# Shaping an antibody against a PilZ domain-containing protein

The starting design is an antibody Fv that sits mainly on the strands of a PilZ domain-containing protein from Rhodospirillales. All structures and binding effects described here are computed, and none is measured.

Target sequence: MIKNLLDKLFGKKEIRREGREFGVIGTVAVNNIDYSLDNWSSSGYAITGYDGPLRRGDHVDIHFRLELDGGALEFDCKSIIVRIEPDKETMAGVFVEMSPETRILIANYFDS

Starting design: VH: QVQLQESGAEVMKPGASVKISCKATGYTFTLYYMEWVKQRPGHGLEWIGEIFIRFDLTYYNEKFKGKATFTADTSSNTAYMQLSSLTSEDSAVYYCARLPGALDYWGQGTTLTVSS VL: DIELTQSPATLSVTPGDSVSLSCRASQSVYQNLHWYQQKSHESPRLLIKYAYTLVSGIPSRFSGSGSGTDFTLSINSVETEDFGMYFCQQQYSNPDTFGGGTKLEIK

A model of the two together, with the target as the first chain:
């Protein structure tokens, strides 16, 4: 299950659940197609509604956006797909080659 | 130049264990899956499983759970597969291969012979 | 497990012939099907990824087609270096699986 994978990769305490049912709007654009953010951490993310052609091990550029009070947490990043569950239309990826600026943005979010 | 160099041929007795190595050069070792594939004459190719090196994230074909164990050493850019409780059915050529997408680079293969 | 059935098992041809190799999946793998060549005493070599995408460095006489359950590898004007085994592989659903192979041999 992708949930168990995220616990292994990210640790339970760092995972943030995002989505309309939690009153938070986040998206990840993969090949310029927006998908709903489900969970994320400083190391990676999971999305729902994924029906695209990418599979595990694929390297991709993503655009991450999380709506916040007074603005958005938003960045571009390279990512590697680490899991897909086609029957649940879920995908998990990890952030790679992150800029120092983006690392600071993410660190401030999780420390606040 | 991406290259995967496997360890040399092994001759083992039933019940023993063996560790096959796959040294990677020419790319960032930690950012790729390493896959392991078994080939026996007349039986084709079988996917054993994979490891994503950076996070030590392993996934095994159910047929090989308890048989195969994947590890990696990032200081030497080397992936390992251990096969335990060897039987004659484990006699095969074993490949390491790299993702993404499809298996774009393969090791040269390690021949394992298990005989009494 | 998704079963891949390759046909024919053996294909005997003369250099210059054009051939098609079949791979049929037991359920849809969409386009997540790849083709490999394996020459005697060598490791496999990736030819086609995602059904139809020719890998850099592979001769243009190789092409792939199909989606879903029926896939074809075509070799236009077989050359002597093309003889060997050809395998299809799906990576749509775990466990990944390979077809049984087609042997392309000289007549």
């Amino acid at each position: 299950m992708i949930k168990n994978l995220l616990d292994k990769l990210f640790g339970k305490k760092e995972i943030r659940r995002e989505g309309r049912e939690f009153g938070v709007i986040g998206t990840v654009a993969v090949n310029n197609i927006d998908y709903s953010l489900d969970n994320w951490s400083s190391s990676g993310y999971a999305i729902t509604g994924y029906d695209g052609p990418l599979r595990r091990g694929d390297h991709v550029d993503i655009h991450f956006r999380l709506e916040l009070d007074g603005g958005a947490l938003e960045f571009d990043c390279k990512s590697i797909i680490v899991r897909i569950e086609p029957d649940k239309e879920t995908m998990a990826g990890v952030f790679v080659e992150m800029s120092p600026e983006t690392r600071i943005l993410i660190a401030n979010y999780f420390d606040s | 130049q991406v290259q995967l160099q496997e360890s040399g041929a092994e001759v083992m007795k039933p019940g023993a264990s063996v560790k096959i190595s796959c040294k990677a050069t020419g790319y960032t070792f930690t950012l790729y899956y390493m896959e392991w594939v078994k080939q026996r004459p007349g039986h084709g190719l079988e996917w054993i499983g994979e490891i994503f090196i950076r996070f030590d994230l392993t996934y095994y074909n159910e047929k090989f759970k308890g048989k195969a164990t994947f590890t990696a050493d990032t200081s030497s850019n080397t992936a390992y597969m251990q096969l335990s409780s060897l039987t004659s059915e484990d006699s095969a050529v074993y490949y390491c291969a790299r993702l993404p997408g499809a298996l774009d680079y393969w090791g040269q293969g390690t021949t394992l012979t298990v005989s009494s | 497990d998704i079963e891949l059935t390759q046909s024919p098992a053996t294909l005997s041809v003369t250099p210059g012939d054009s051939v098609s190799l079949s791979c049929r999946a037991s359920q849809s793998v969409y386009q997540n099907l790849h083709w490999y060549q394996q020459k005697s005493h060598e490791s496999p070599r990736l030819l086609i990824k995602y059904a139809y995408t020719l890998v850099s460095g592979i001769p243009s006489r190789f092409s792939g087609s199909g989606s879903g359950t029926d896939f074809t590898l075509s070799i236009n004007s077989v050359e002597t270096e093309d003889f060997g085994m050809y395998f299809c592989q799906q990576q749509y659903s775990n466990p990944d699986t390979f077809g049984g192979g087609t042997k392309l041999e000289i007549k």

Numbering runs sequentially along each chain rather than following an antibody scheme. Residues marked HC (heavy chain) or LC (light chain) belong to the binder, and unmarked residues belong to the target.

HC CDR-H2 covers a hydrophobic patch formed by Ile80, Val82 and Val94, while CDR-H1 and CDR-H3 lie along Gly57, Asp58 and His59. The loop residue Arg56 forms salt bridges with HC Glu35, HC Glu50 and LC Asp96. Each step is compared with the baseline, the best design up to that point.

## 1. HC F52L and F55N

In CDR-H2, HC Phe52 covers Ile80, Val82 and Val94, and HC Phe55 meets Leu9, Ser43 and Val94. Binding-wise, the double variant is predicted to be severely impaired. It has no reliable placement on the target. Removing both rings may leave too little cover for the hydrophobic patch.

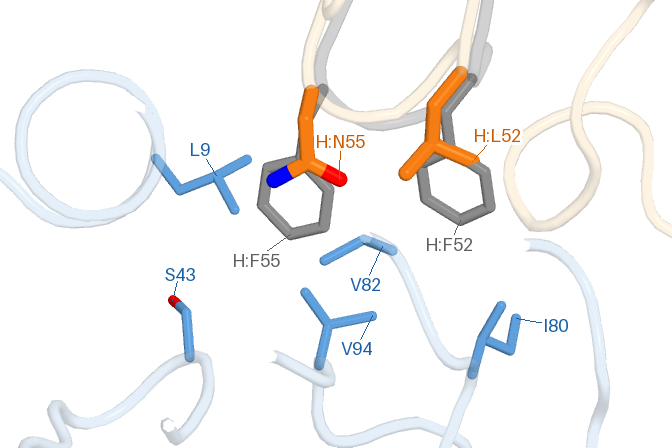
HC F52L and F55N are overlaid on the earlier pose near Ile80, Val82 and Val94, with old side chains gray, new ones orange and target residues blue. Dashes in these pictures mark polar contacts in a single prediction; the text goes by what most predictions agree on, which may be fewer bonds.

## 2. HC E50W and LC N32E

HC Glu50 lies against Arg56 and pairs with its charge, while LC Asn32 grazes Arg55. For binding to the target, the pair is predicted to be very harmful. No convincing complex emerges. A plausible cause is that a bulky, neutral indole displaces one of Arg56's acidic partners, although neither substitution is tested alone.

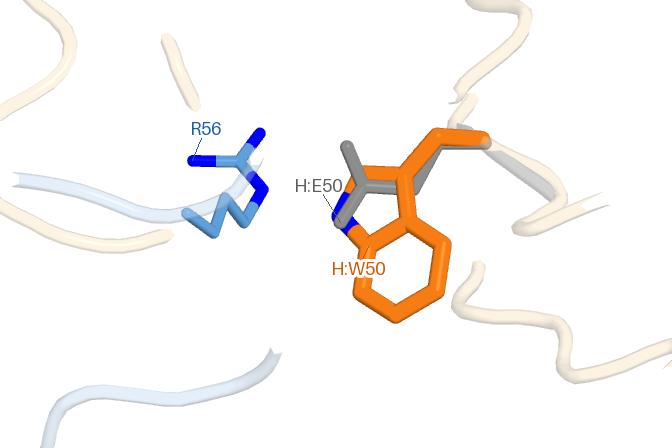
HC E50W is overlaid on the earlier pose beside Arg56.

## 3. HC L31Y

HC Leu31, in CDR-H1, touches Ile80 and Val96 and hydrogen-bonds to His59 through its backbone. The predicted outcome for engagement of the target is essentially no change, so the baseline stands. Tyrosine keeps those contacts and reaches Glu97, hydrogen-bonding to its backbone, while HC Leu99 gains contact with Gly57. The site appears roomy, but extra contacts bring no evident reward.

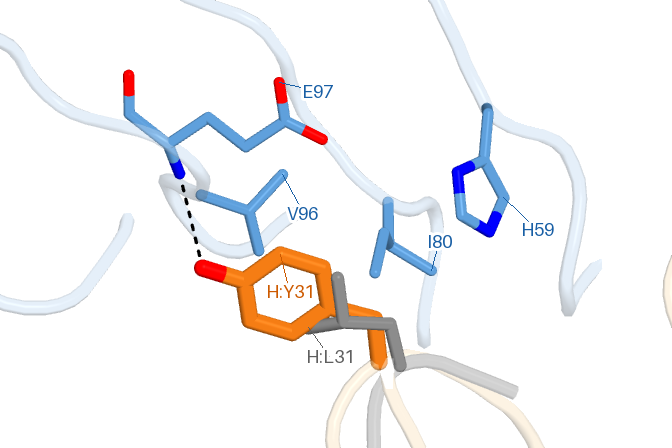
HC L31Y is shown with His59, Ile80, Val96 and Glu97.

## 4. HC Y32E and L99F

HC Tyr32 rests against His59, and HC Leu99, in CDR-H3, against Arg56. If both substitutions are introduced, binding is expected to weaken sharply. The variant's position becomes uncertain. Losing the ring beside His59, crowding Arg56, or both could be responsible.

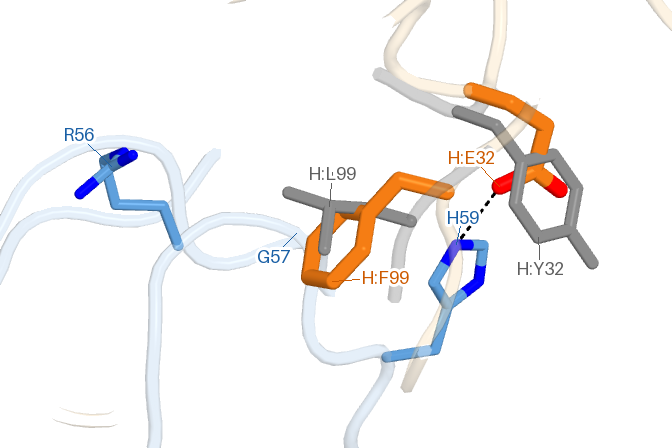
HC Y32E and L99F are shown with Arg56, Gly57 and His59.

## 5. HC Y33F, F55N and P100N

HC Tyr33 contacts Arg56, Gly57 and Val82, and hydrogen-bonds to the Val82 backbone. HC Phe55 meets Leu9, Ser43 and Val94, and HC Pro100 touches Gly57. Bottom line on the trio: improved predicted binding, and a new baseline.

HC Phe33 keeps the packing without the hydrogen bond. HC Asn55 only brushes Ser43 and Val94, HC Asn100 has no lasting contact, and HC Gly101 loses its backbone bond to Asp58. These losses do not explain the gain. Still, tolerance of F55N here makes F52L the likelier problem in step 1.

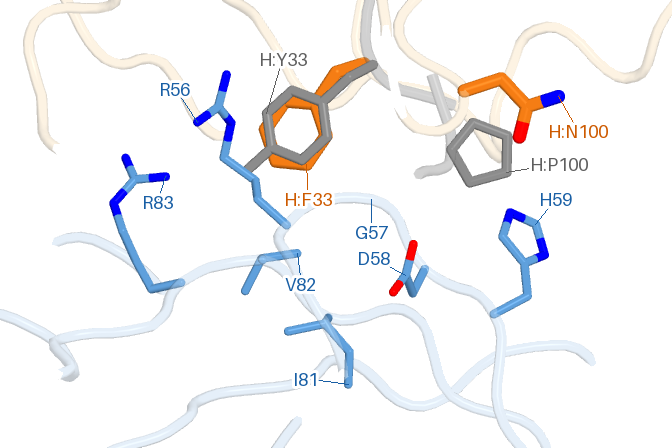
HC Y33F and P100N are shown with Arg56, Gly57, Asp58 and Val82.

## 6. LC Y30R

LC Tyr30, in CDR-L1, makes no consistent contact with the target. Binding-wise, the Y30R variant is predicted to be improved, and it becomes the baseline. The arginine sits near Arg55, where two positive charges would ordinarily repel, so the contacts leave this gain unexplained.

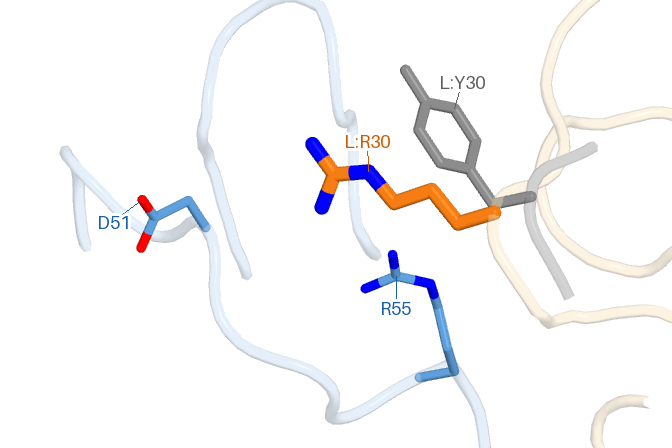
LC Y30R is shown with Asp51 and Arg55.

## 7. HC R54L and G101R

HC Arg54 touches Val96 and hydrogen-bonds to the Phe95 backbone, while HC Gly101 skims Asp58. For binding to the target, the pair is predicted to be beneficial, and both are carried forward. HC Leu54 retains only light contact with Val96, but HC Arg101 lies along Asp58 and forms a salt bridge with it. That charge pairing is an attractive explanation, though its contribution is not isolated.

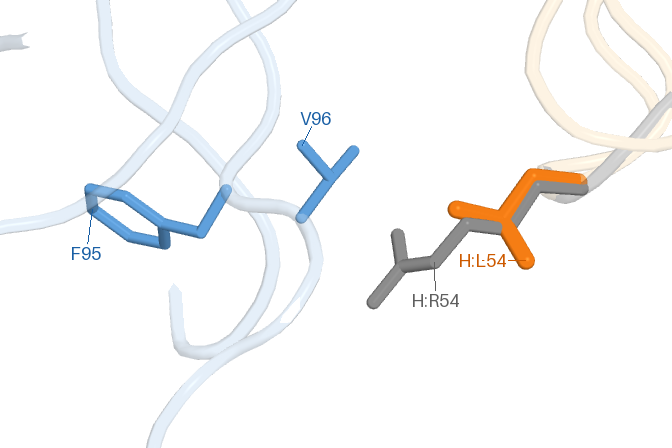
HC R54L is shown with Phe95 and Val96.

## 8. LC N94D and D96I

In CDR-L3, LC Asn94 grazes Arg83 and LC Asp96 pairs with Arg56. The predicted outcome for engagement of the target is a large loss. LC Asp94 now pairs with Arg56, but LC Ile96 is disengaged. HC Glu35 and HC Leu99 lose their hold on Arg56, and HC Asn55 leaves Val94. A relocated acid apparently cannot stand in for the original arrangement.

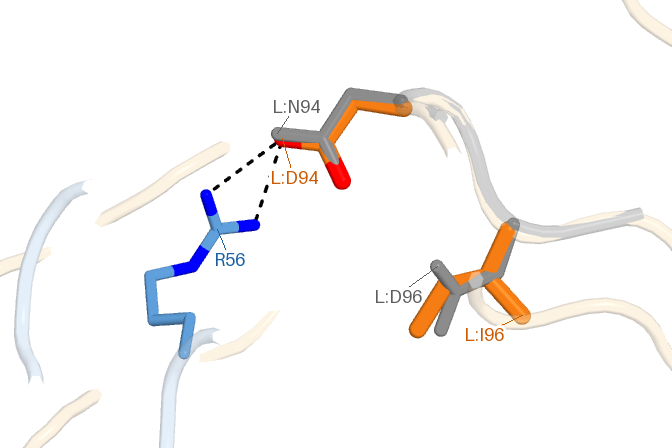
LC N94D and D96I are shown beside Arg56, with the old binder overlaid on the new pose.

## 9. HC F33W

HC Phe33 fits against Arg56, Gly57 and Val82. If F33W is introduced, binding is expected to weaken greatly. The variant finds no dependable binding position. Since both tyrosine and phenylalanine can occupy this site, the larger double ring probably does not fit.

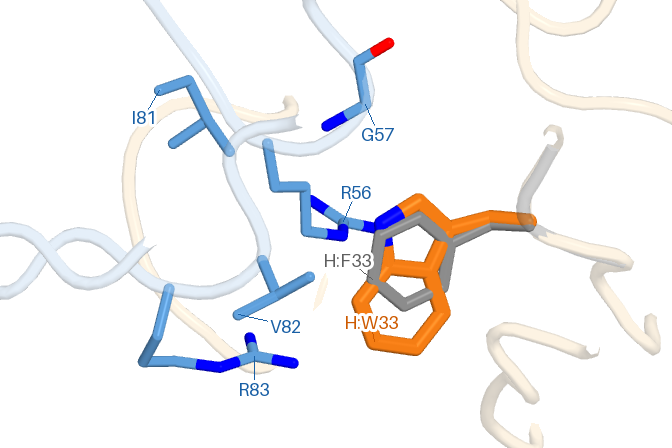
HC F33W is overlaid on the earlier pose near Arg56, Gly57 and Val82.

## 10. LC Y92Q

LC Tyr92 leans on Pro86. Bottom line on Y92Q: predicted binding is about the same, and the baseline keeps its tyrosine. Glutamine makes only glancing contact with Pro86, which suggests that this ring-against-proline contact contributes little.

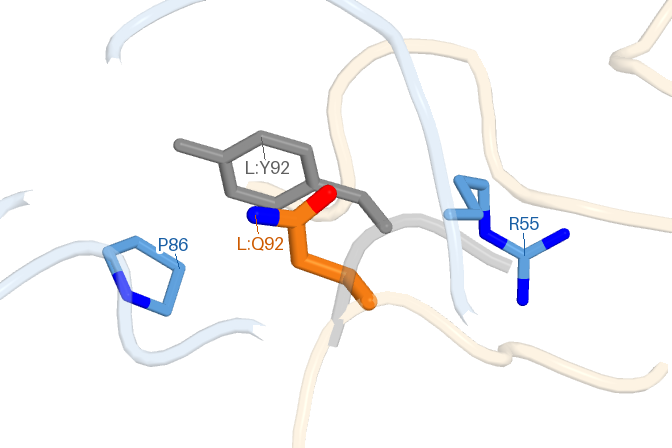
LC Y92Q is shown with Arg55 and Pro86.

## 11. HC L57K

HC Leu57, in CDR-H2, now sits against Val82. Binding-wise, the L57K variant is predicted to be impaired. Lysine makes no stable contact, and HC Asn55 loses Val94. A charged side chain that prefers water probably covers these valines less well than leucine does.

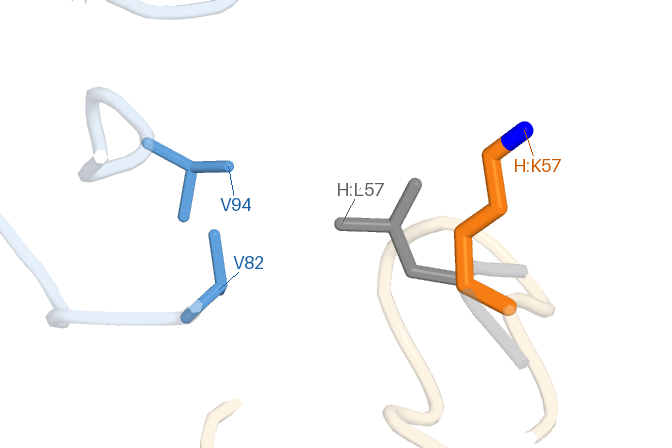
HC L57K is shown with Val82 and Val94.

## 12. HC Y32Q, HC L99F and LC Q91E

HC Tyr32 contacts His59, HC Leu99 contacts Arg56, and LC Gln91 just reaches Arg56. For binding to the target, the combination is predicted to be harmful. HC Gln32 only skims His59, HC Phe99 still meets Arg56, and LC Glu91 forms a salt bridge with Arg55. HC Leu31 trades Val96 for closer contact with His59. Poorer CDR-H1 packing may outweigh the new charge pair, although L99F could also contribute.

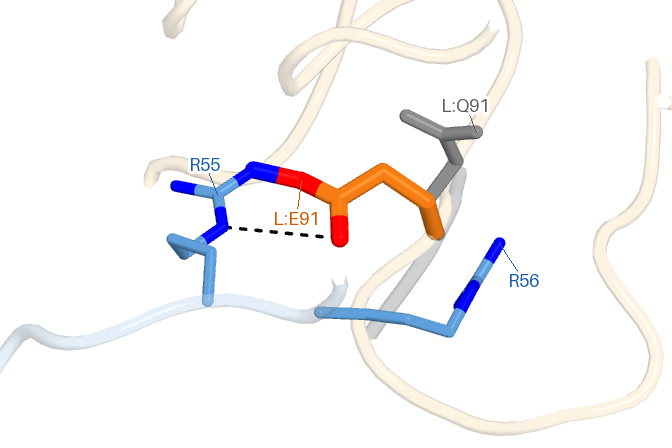
LC Q91E is shown with Arg55 and Arg56, with the old binder overlaid on the new pose.

## 13. HC F33Y, L57F and L99P

HC Phe33 spans Arg56, Gly57 and Val82, with HC Leu57 on Val82 and HC Leu99 on Arg56. The predicted outcome for engagement of the target is a heavy loss. No well-defined complex results. F33Y restores the starting residue, so suspicion falls more on extra bulk at HC 57 or on proline constraining the CDR-H3 backbone.

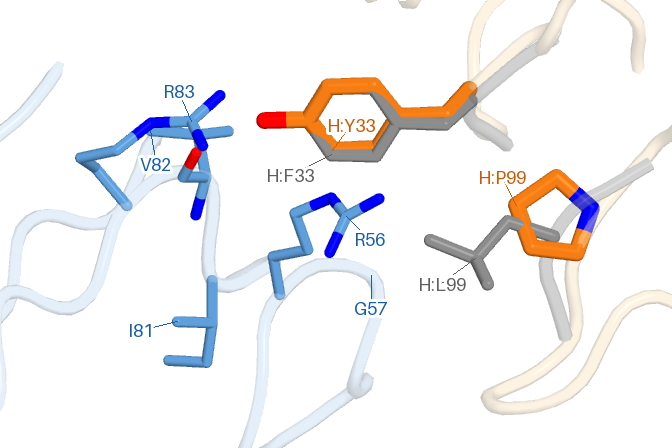
HC F33Y and L99P are overlaid on the earlier pose near Arg56, Gly57 and Val82.

## 14. HC L99D

HC Leu99 provides a nonpolar surface beside Arg56. If L99D is introduced, binding is expected to weaken drastically. The aspartate pairs with Arg55 instead, and HC Leu57 picks up Phe10, suggesting a shifted fit. Arg56 already has acidic partners, and it probably benefits more from leucine's packing than from another charge nearby.

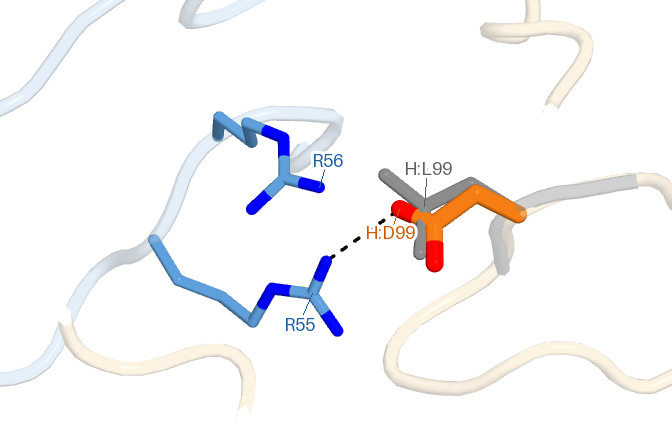
HC L99D is shown with Arg55 and Arg56, with the old binder overlaid on the new pose.

## 15. LC S93R and N94D

LC Ser93 has no persistent target contact, and LC Asn94 lightly touches Arg83. Bottom line on the pair: improved predicted binding, so both join the baseline. LC Arg93 forms a salt bridge with Asp87, while LC Asp94 still only grazes Arg83. The new bridge plausibly helps, though the substitutions are not separated. Tolerance of N94D here also points to D96I as the likelier problem in step 8.

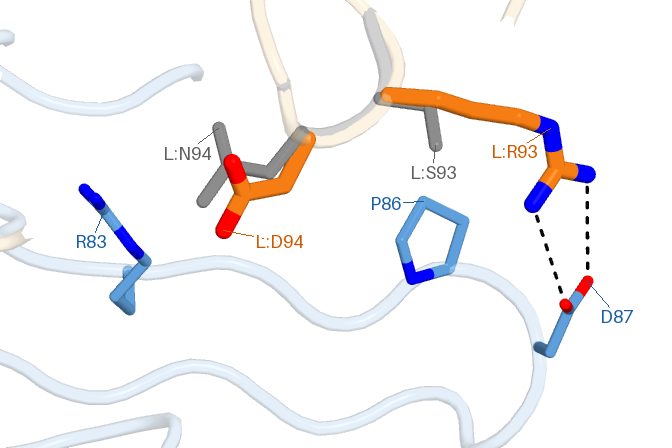
LC S93R and N94D are shown with Arg83, Pro86 and Asp87, with the old binder overlaid on the new pose.

## 16. HC M34I, LC N32H and LC Q91R

HC Met34 does not engage the target, while LC Asn32 brushes Arg55 and LC Gln91 brushes Arg56. Binding-wise, the triple variant is predicted to be impaired.

HC Ile34 remains out of contact. LC His32 meets Pro53 and Arg55 and hydrogen-bonds to the Pro53 backbone, and LC Arg91 brings positive charge next to Arg56. Arg56 gains HC Tyr59 and LC Asp94 as partners but loses its bridge to HC Glu35 and its packing against HC Glu50. At Val82, a hydrogen bond from HC Tyr59 appears as HC Phe33 lets go. Repulsion from LC Arg91 may be unsettling the Arg56 site.

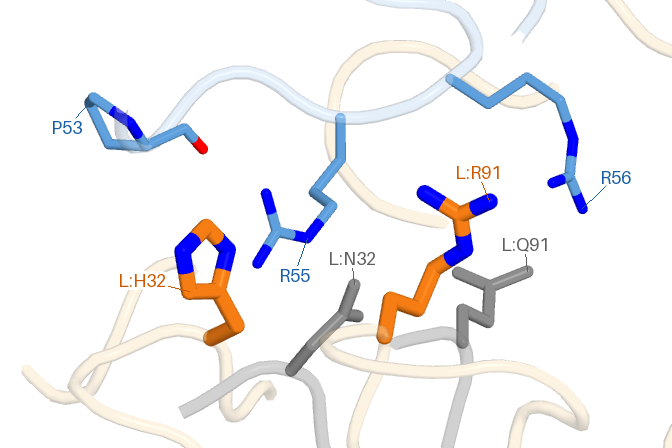
LC N32H and Q91R are shown with Pro53, Arg55 and Arg56.

## 17. HC L99I, LC Q91R and LC D96I

All three original residues border Arg56: HC Leu99 through packing, LC Gln91 through light contact and LC Asp96 through a salt bridge. For binding to the target, the combination is predicted to be harmful.

Both isoleucines merely graze Arg56, and LC Arg91 skims Arg55. HC Glu35 loses its bridge to Arg56, while HC Glu50 loses its Arg56 packing and a bridge to Arg83. HC Tyr59 gains Arg56 and Val82, and HC Leu31 gains Glu97, but these apparently cannot offset a less acidic, looser site around Arg56.

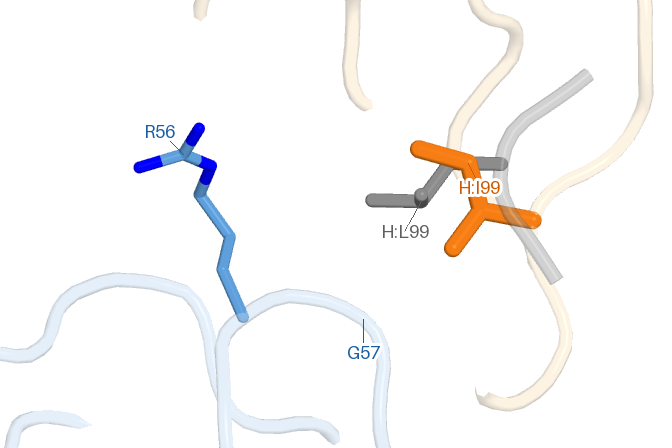
HC L99I is shown with Arg56 and Gly57.

## The resulting design

The best design overall comes from step 15. It carries HC Y33F, R54L, F55N, P100N and G101R, together with LC Y30R, S93R and N94D.

Final design: VH: QVQLQESGAEVMKPGASVKISCKATGYTFTLYFMEWVKQRPGHGLEWIGEIFILNDLTYYNEKFKGKATFTADTSSNTAYMQLSSLTSEDSAVYYCARLNRALDYWGQGTTLTVSS VL: DIELTQSPATLSVTPGDSVSLSCRASQSVRQNLHWYQQKSHESPRLLIKYAYTLVSGIPSRFSGSGSGTDFTLSINSVETEDFGMYFCQQQYRDPDTFGGGTKLEIK

Its predicted binding is far better than that of the starting design, and its interface is modelled with confidence. CDR-H2 also reaches the target's N-terminal region, including a salt bridge from HC Asp56 to Lys13 and contact between HC Tyr59 and Phe10.

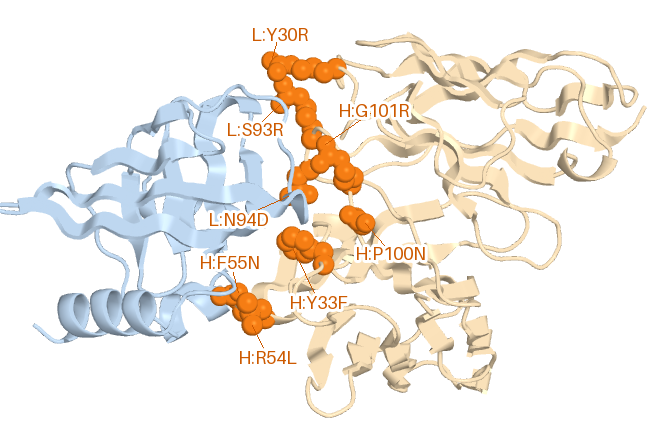
The final complex shows the target in pale blue, the binder in pale orange and side chains that differ from the start as orange spheres.

## What this target wants from a binder

The predictions favor surrounding Arg56 with acids at HC 35, HC 50 and LC 96, with leucine at HC 99 alongside. They also favor hydrophobic cover for Ile80, Val82 and Val94: phenylalanine at HC 52, a single aromatic ring at HC 33 and leucine at HC 57. Tyrosine at HC 32 seems worth keeping against His59. Much of this evidence comes from combined substitutions.

Around that core, the favored designs place arginines at HC 101 and LC 93, opposite Asp58 and Asp87. Arginine at LC 30 is also favored, for unclear reasons, while HC 31 and LC 92 show some latitude.

The predictions argue against tryptophan at HC 33, lysine at HC 57 and aspartate at HC 99. They also disfavor combinations that remove an acid from Arg56 or put arginine at LC 91. A new salt bridge appears to offer little if it disturbs the core.